Q: The target is a TfoX/Sxy family protein from Flavobacterium frigidarium, with this sequence: MPYNELLSIRITTILLENNCSFKEKKMFGGITFMINDKMCIGAMQDVIMLRVLPEFYDALLEENDVRPMDFIGRITAGFVYIDAEGFKAERQLKRWVAHGLDFA

The binder is a nanobody, starting as: QVQLVESGGGLVQAGGSLRLSCAASGYTSGIFKMGWFRQAPGKEREGVAAMVTVDGDTLYADSVKGRFTISRDKGKNTVYLQMDSLKPEDTATYYCAALVPVNGRRFERQWGQGTQVTVSS

A model of the two together, with the target as the first chain:
């Protein structure tokens, strides 16, 4: 499988629970969730790509399991990776999805 | 490997305009972001403008906001930087950059070779 199908199902379930309208696109070796025509969350093989509001970016990068996706300069802010240890529990995943929803 | 080819640099008087182009080829899984960076002699390379290619969302450095516009051709991975109201402090080598997937798990930034922009007073 080119992407984590179980992860994408978990994300879809949470989006539906929040009455969120979204579109899925298969890209970059994973599946991305478009909300209001913006890419907000991506389920890759063993990481999540997460788009976050600028005011939370620096604080989120200090957390375990969160890594910068873009590097060098202010125009690379806005996306982070979440490593697999950071979304094992459903409570953790719901928290990440909430950040993506707040961006949208 | 991804290839990025910049064009459109040159010499222009202050207040003038230039349009830079960057054509991307050799990608297999798409490009996540494309953008422009610049480096003046003795300074660190800094981001100027970027676009999330999936949705077209754009970001600008404060120093160029309102003067520079990033855009793209539909259906192609070619981005443009329209630079208006140019100032001598915009003088730099301008680099195209693309954020491309490596192995389905992360992205890496690839650089073009750069194009010189010189703004005379």
């Amino acid at each position: 499988m080119p992407y984590n199908e179980l992860l994408s199902i978990r994300i879809t379930t949470i989006l539906l629970e929040n009455n969120c309208s979204f579109k899925e696109k298969k890209m970059f070796g994973g599946i991305t969730f478009m909300i209001n025509d913006k890419m907000c969350i991506g389920a890759m093989q063993d990481v999540i790509m997460l788009r976050v509001l600028p005011e939370f970016y620096d604080a989120l990068l200090e957390e375990n399991d969160v890594r910068p996706m873009d590097f060098i300069g202010r125009i690379t802010a806005g996306f982070v990776y979440i490593d697999a240890e950071g979304f094992k529990a459903e409570r953790q995943l719901k928290r990440w999805v909430a950040h993506g929803l707040d961006f949208a | 490997q991804v290839q990025l080819v910049e064009s459109g640099g040159g010499l222009v008087q202050a207040g003038g305009s230039l349009r830079l182009s960057c054509a991307a080829s050799g990608y297999t899984s798409g490009i996540f972001k494309m953008g422009w960076f610049r480096q003046a002699p003795g300074k660190e390379r800094e981001g100027v403008a970027a676009m999330v290619t999936v949705d077209g969302d754009t970001l600008y450095a404060d120093s160029v906001k309102g003067r520079f516009t990033i855009s793209r051709d539909k259906g192609k991975n070619t981005v443009y930087l329209q630079m208006d109201s140019l100032k001598p402090e915009d003088t730099a080598t301008y680099y195209c950059a693309a954020l491309v997937p490596v192995n389905g798990r992360r992205f890496e930034r690839q650089w073009g070779q750069g194009t010189q922009v010189t703004v005379s007073s």

What is the site like?

A: Its strands and loops present hydrophobic residues, including Phe28, Met39, Met69, Phe71 and Phe79, beside the positively charged Lys38 and Arg51. All structures and binding changes here are computed predictions, not observations. Numbering is sequential along each chain, without an antibody scheme.

Q: Rate binder Phe32 to Ile, in CDR1, as positive, negative or null for affinity.

A: Strongly negative, by prediction. Phe32 lies against target Phe28, Met39, Met49, Met69 and Phe79, while the mutant has no reliable pose. A short, beta-branched side chain may fill that patch poorly.

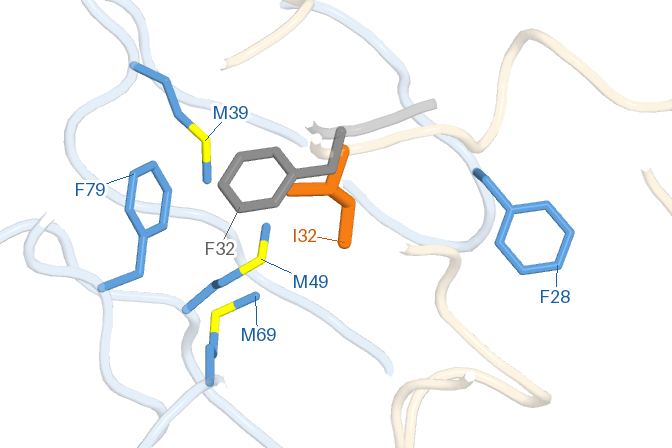
Phe32 to Ile by target Phe28, Met39 and Phe79, with the old side chain gray, the new orange and target residues blue. Throughout, dashed lines are the polar contacts of just the one model drawn; only those that persist from model to model count as bonds in the text.

Q: What do Ser29 to His in CDR1 and Leu99 to Thr in CDR3 do to affinity?

A: They lower predicted affinity. His29 gains packing and a backbone hydrogen bond with target Phe28, and position 99 still only grazes target Asp70. Binder Lys33 loses target Phe79, but neither edit can be blamed alone.

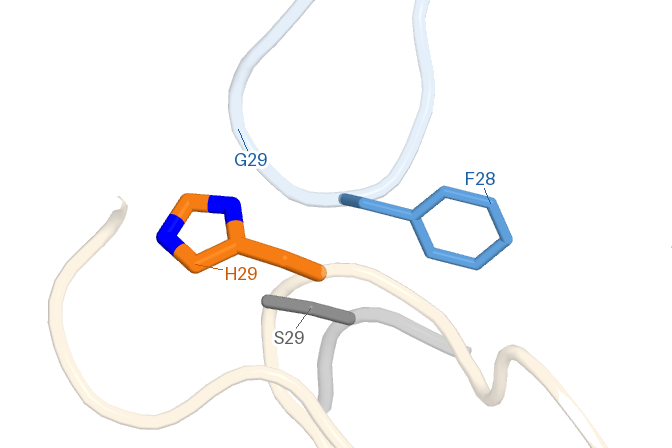
Ser29 to His by target Phe28 and Gly29.

Q: Is Asp55 to Leu, in CDR2, favourable or unfavourable?

A: Very unfavourable, as modelled. Asp55 touches target Lys38, hydrogen-bonds to the Met39 backbone and forms a salt bridge with Arg51. Leucine's side chain can make neither polar link, and no dependable pose emerges.

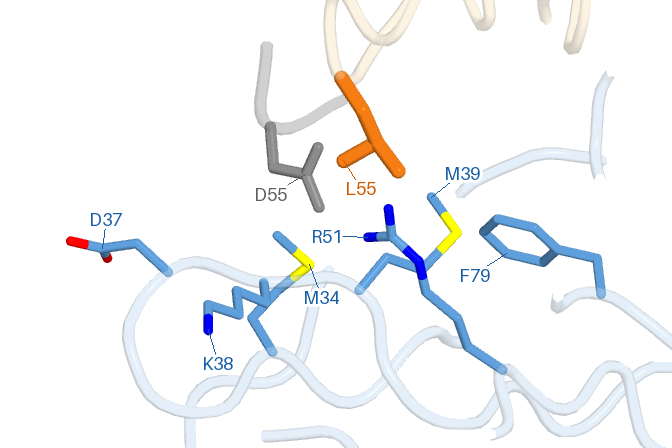
Asp55 to Leu by target Lys38, Met39 and Arg51.

Q: Is Asp55 to Asn an upgrade?

A: No, it's a large predicted downgrade, again without a trustworthy pose. Asparagine keeps roughly the same shape, which suggests the negative charge matters.

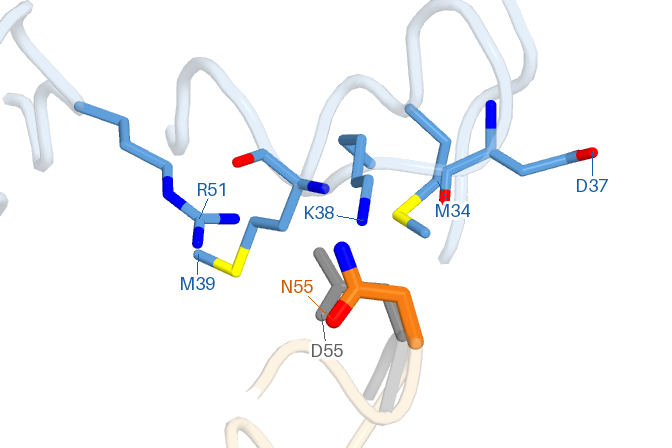
Asp55 to Asn, overlaid on the earlier pose, by target Lys38 and Arg51.

Q: Rate Lys33 to Met in CDR1 with Leu59 to Ala in CDR2.

A: Positive, by prediction, and this mutant becomes the current lead. Position 33 trades target Phe79 for Phe71, while Ala59 largely releases target Ile75. Binder Val52 picks up target Phe79. Flexible, nonpolar methionine plausibly suits these aromatic neighbours, though the edits aren't separated.

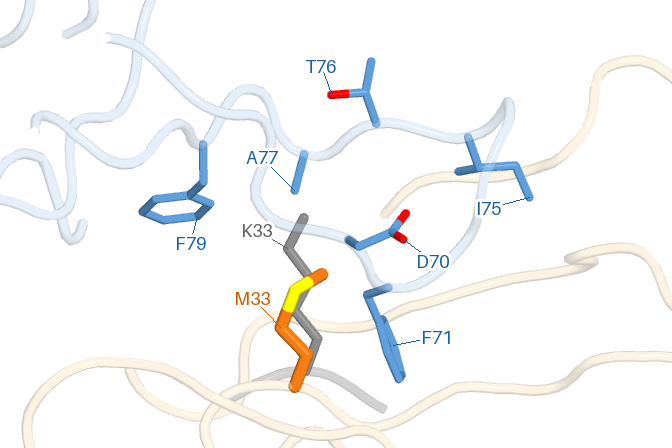
Lys33 to Met by target Phe71, Thr76 and Phe79.

Q: Tell me what Phe32 to Leu, with Val52 to Ile in CDR2, does to affinity.

A: Predicted affinity is about unchanged, so neither is kept. Leu32 holds target Phe28, Met39 and Met69 but loses Phe79; Ile52 keeps target Phe79 and adds Arg51. The effects may offset each other.

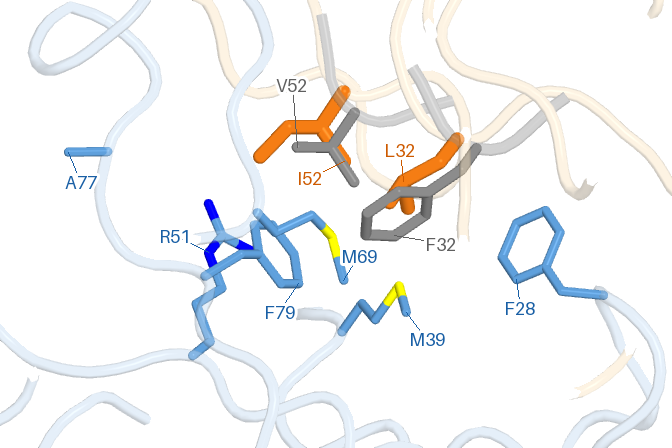
Phe32 to Leu and Val52 to Ile by target Met39, Arg51 and Phe79.

Q: State whether Asp55 to Ile is favourable or unfavourable.

A: Unfavourable, as computed. The salt bridge and hydrogen bond disappear, and isoleucine merely brushes target Met34, Met39 and Arg51. Hydrophobic bulk seems a poor substitute for those links.

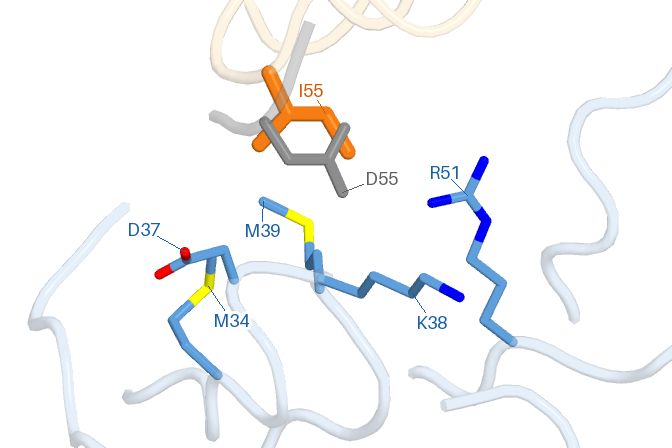
Asp55 to Ile by target Met34, Met39 and Arg51.

Q: Is Gly30 to Asp, in CDR1, an upgrade over the current lead?

A: No, it's a predicted sideways move and isn't kept. Glycine skims target Phe28, and aspartate skims Phe28 and Gly29, so the position appears peripheral.

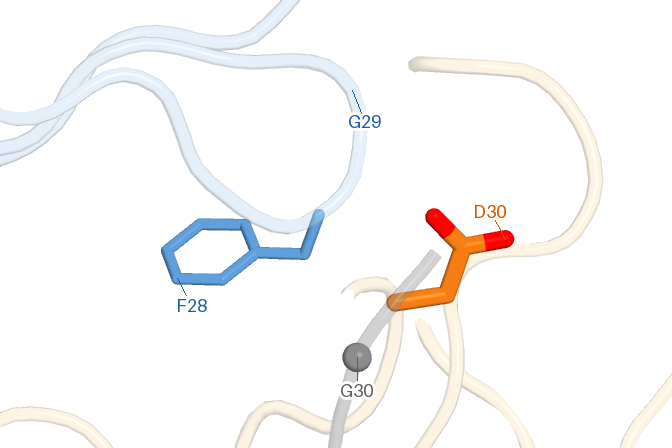
Gly30 to Asp by target Phe28 and Gly29.

Q: Rate Met33 to Leu.

A: Negative, by prediction. Leucine still meets target Phe71, but binder Val52 loses target Phe79. Methionine's unbranched shape may matter as well as its hydrophobicity.

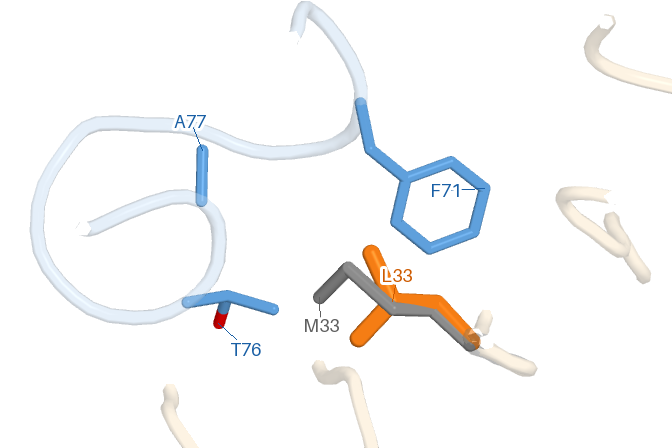
Met33 to Leu by target Phe71, Thr76 and Ala77.

Q: What does Phe107 to Arg, in CDR3, do to affinity?

A: It raises modelled affinity and joins the current lead. Phe107 contacts target Phe28, Met44, Met49, Met69 and Tyr81, yet Arg107 makes no lasting contact. Elsewhere, binder Phe32 gains target Met49, and binder Met33 gains target Thr76 and Phe79, while other packing is lost. The interface may resettle, but the contacts don't clearly explain the gain.

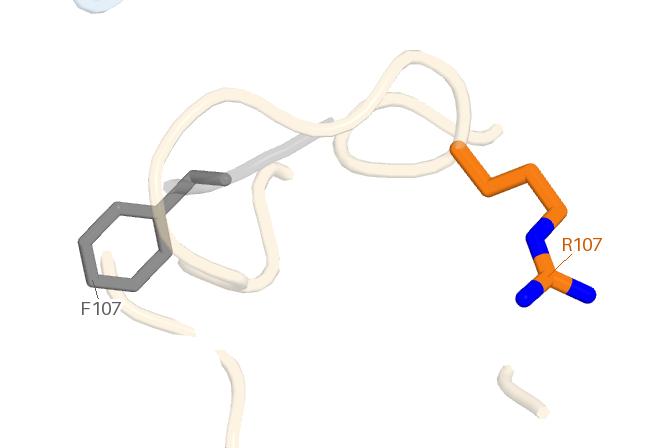
Phe107 to Arg, with the old binder overlaid on the new pose and no target residue near enough to draw.

Q: Is Pro101 to Asp, in CDR3, favourable or unfavourable?

A: Sharply unfavourable, by prediction. Proline rests on target Met49 and Met69; aspartate meets Phe28 instead, and binder Asn103 loses target Val47 and Arg67. A charge probably suits this greasy patch badly, and proline may also brace the loop.

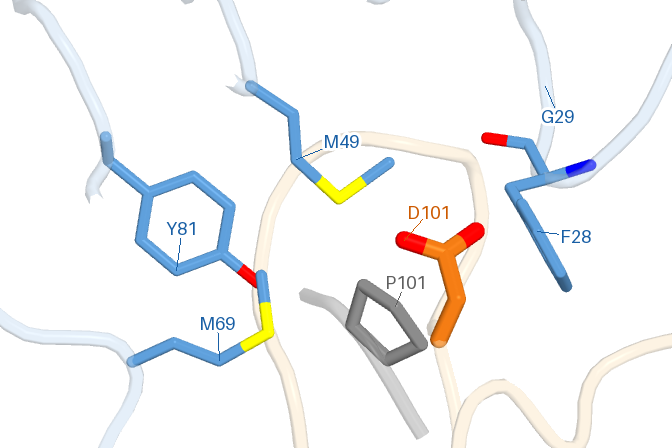
Pro101 to Asp by target Phe28, Met49 and Met69.

Q: Is Ala59 to Leu an upgrade?

A: Yes, it's a predicted upgrade, so the original leucine returns to the current lead. Alanine only grazes target Ile75, whereas leucine sits against Thr76, probably through its longer reach. Binder Gly47 also gains a backbone hydrogen bond with target Ile72.

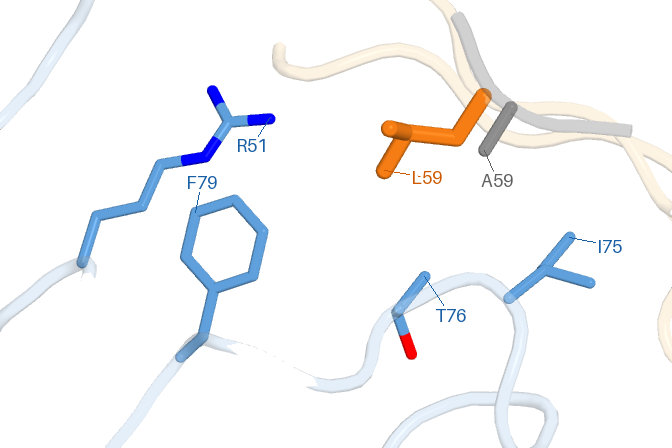
Ala59 to Leu by target Ile75 and Thr76.

Q: Rate Met33 to His.

A: Strongly negative, as computed. Methionine now spans target Phe71, Thr76 and Phe79, while histidine yields no reliable pose. A rigid, polar ring likely fits that space poorly.

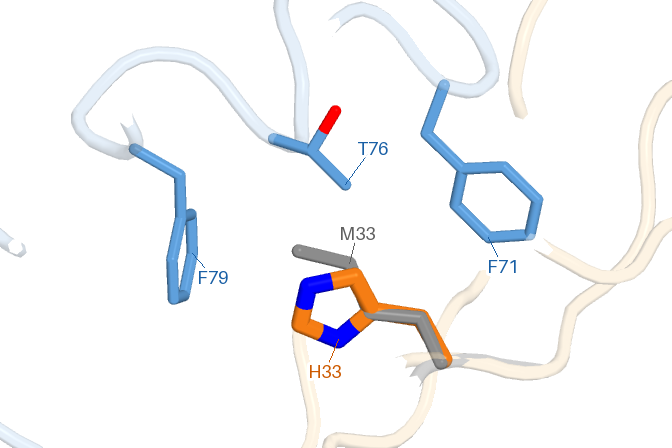
Met33 to His, overlaid on the earlier pose, by target Phe71, Thr76 and Phe79.

Q: Tell me what Val52 to Met does to affinity.

A: It greatly lowers predicted affinity. Methionine keeps valine's contact with target Phe79 and adds Met39, but binder Asp57 loses packing against target Lys38, and binder Gly47 loses its hydrogen bond. The longer side chain may push its neighbours out of place.

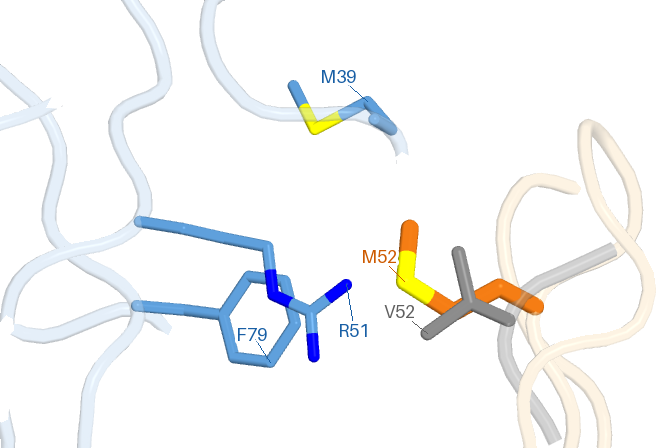
Val52 to Met by target Met39, Arg51 and Phe79.

Q: Is Asp55 to Gly, with Arg105 to Ser in CDR3, favourable or unfavourable?

A: Very unfavourable, as modelled. Glycine gives up aspartate's packing against target Met34 and Lys38 and its hydrogen bond to Met39, and the binder shifts. Position 105 has no stable contact either way. Losing Asp55 is the likelier cause given its other mutants, though this pair doesn't isolate it.

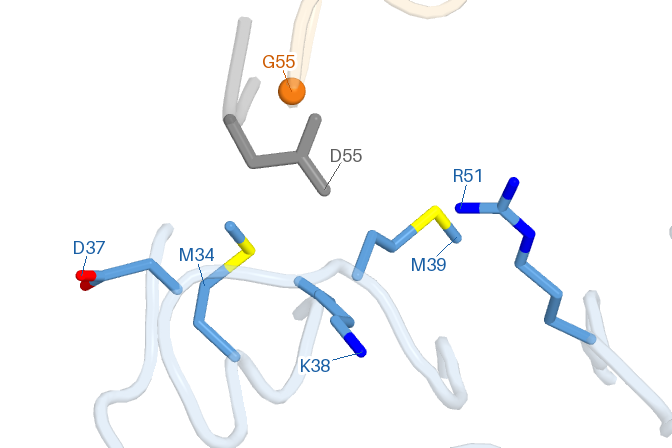
Asp55 to Gly by target Met34, Lys38 and Met39.

Q: Is Gly35 to Asn in CDR1, with Leu59 to Pro, an upgrade?

A: No, it's a large predicted downgrade. Position 35 loses its faint contact with target Phe71 and Ile72, and position 59 moves from target Thr76 to Ile75. The pose changes, and binder Met33 leaves target Phe71 and Thr76. Either edit could strain the backbone.

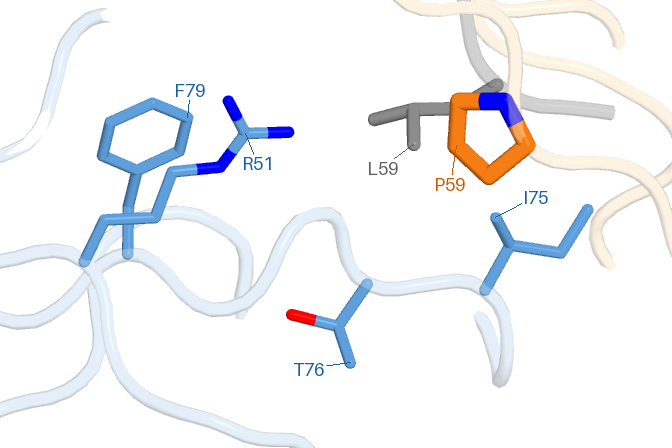
Leu59 to Pro by target Ile75 and Thr76.

Q: Rate Ala97 to Pro, in CDR3.

A: Negative, by prediction. Both residues touch target Phe71, but binder Pro101 loses target Met69, and binder Asn103 loses target Val47. Proline at the loop's base may redirect it.

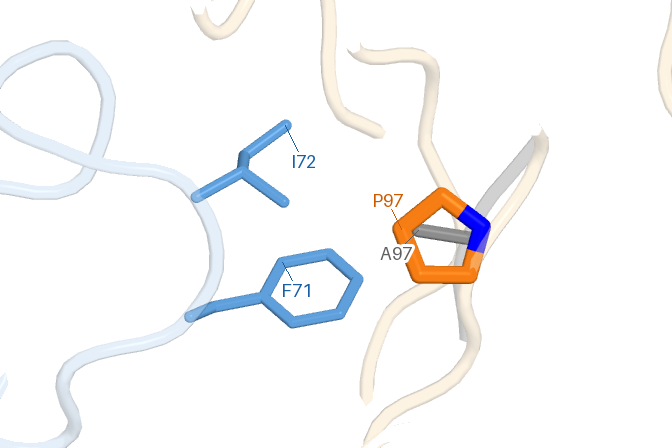
Ala97 to Pro by target Phe71 and Ile72.

Q: What does Arg109 to Phe, in CDR3, do to affinity?

A: It sharply lowers computed affinity. Arginine lies against target Phe71 and hydrogen-bonds to its backbone. Phenylalanine touches target Phe71 and Ile72 without that bond, and binder Pro101 loses target Met44 and Tyr81. The bond may help anchor CDR3.

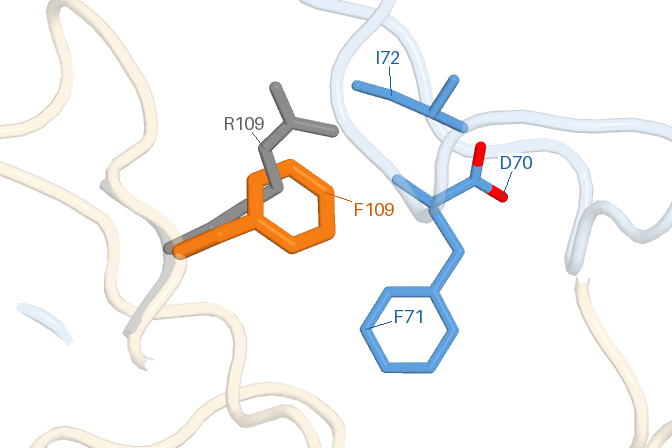
Arg109 to Phe by target Asp70, Phe71 and Ile72.

Q: Which design comes out best?

A: The one carrying Lys33 to Met and Phe107 to Arg, with Leu59 restored. It is predicted to bind far better than the start, with a confidently modelled interface: QVQLVESGGGLVQAGGSLRLSCAASGYTSGIFMMGWFRQAPGKEREGVAAMVTVDGDTLYADSVKGRFTISRDKGKNTVYLQMDSLKPEDTATYYCAALVPVNGRRRERQWGQGTQVTVSS

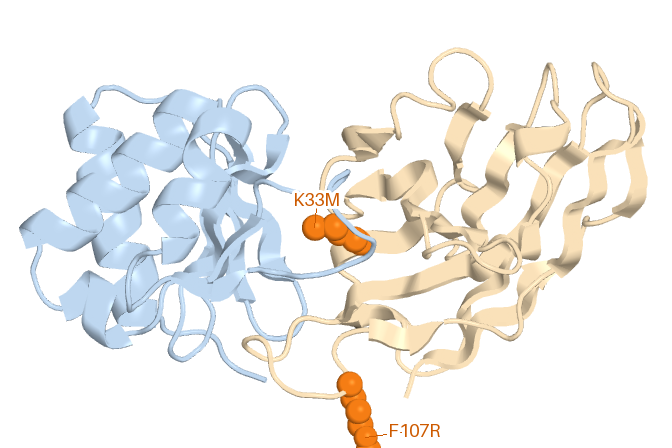
The final complex, with the target pale blue, the binder pale orange, and binder Met33 and Arg107 as orange spheres.

Q: What does this target want from a binder?

A: The predictions favour well-fitted hydrophobic side chains over its methionines and aromatic rings: binder Phe32 on target Met39, Met69 and Phe79, flexible Met33 on target Phe71 and Phe79, and Pro101 on target Met49, Met69 and Tyr81. The binder's compact Val52 and its Leu59 extend that packing.

They also favour polar anchors: binder Asp55 bonding to the target Met39 backbone, binder Asp57 pairing with target Lys38 and Arg51, and binder Arg109 bonding to the target Phe71 backbone.

In the binder, they argue against replacing Asp55, and against isoleucine at 32, leucine or histidine at 33, methionine at 52, proline at 97, aspartate at 101 and phenylalanine at 109. Extra contacts at one position need not improve predicted binding, so judge each edit across the whole interface.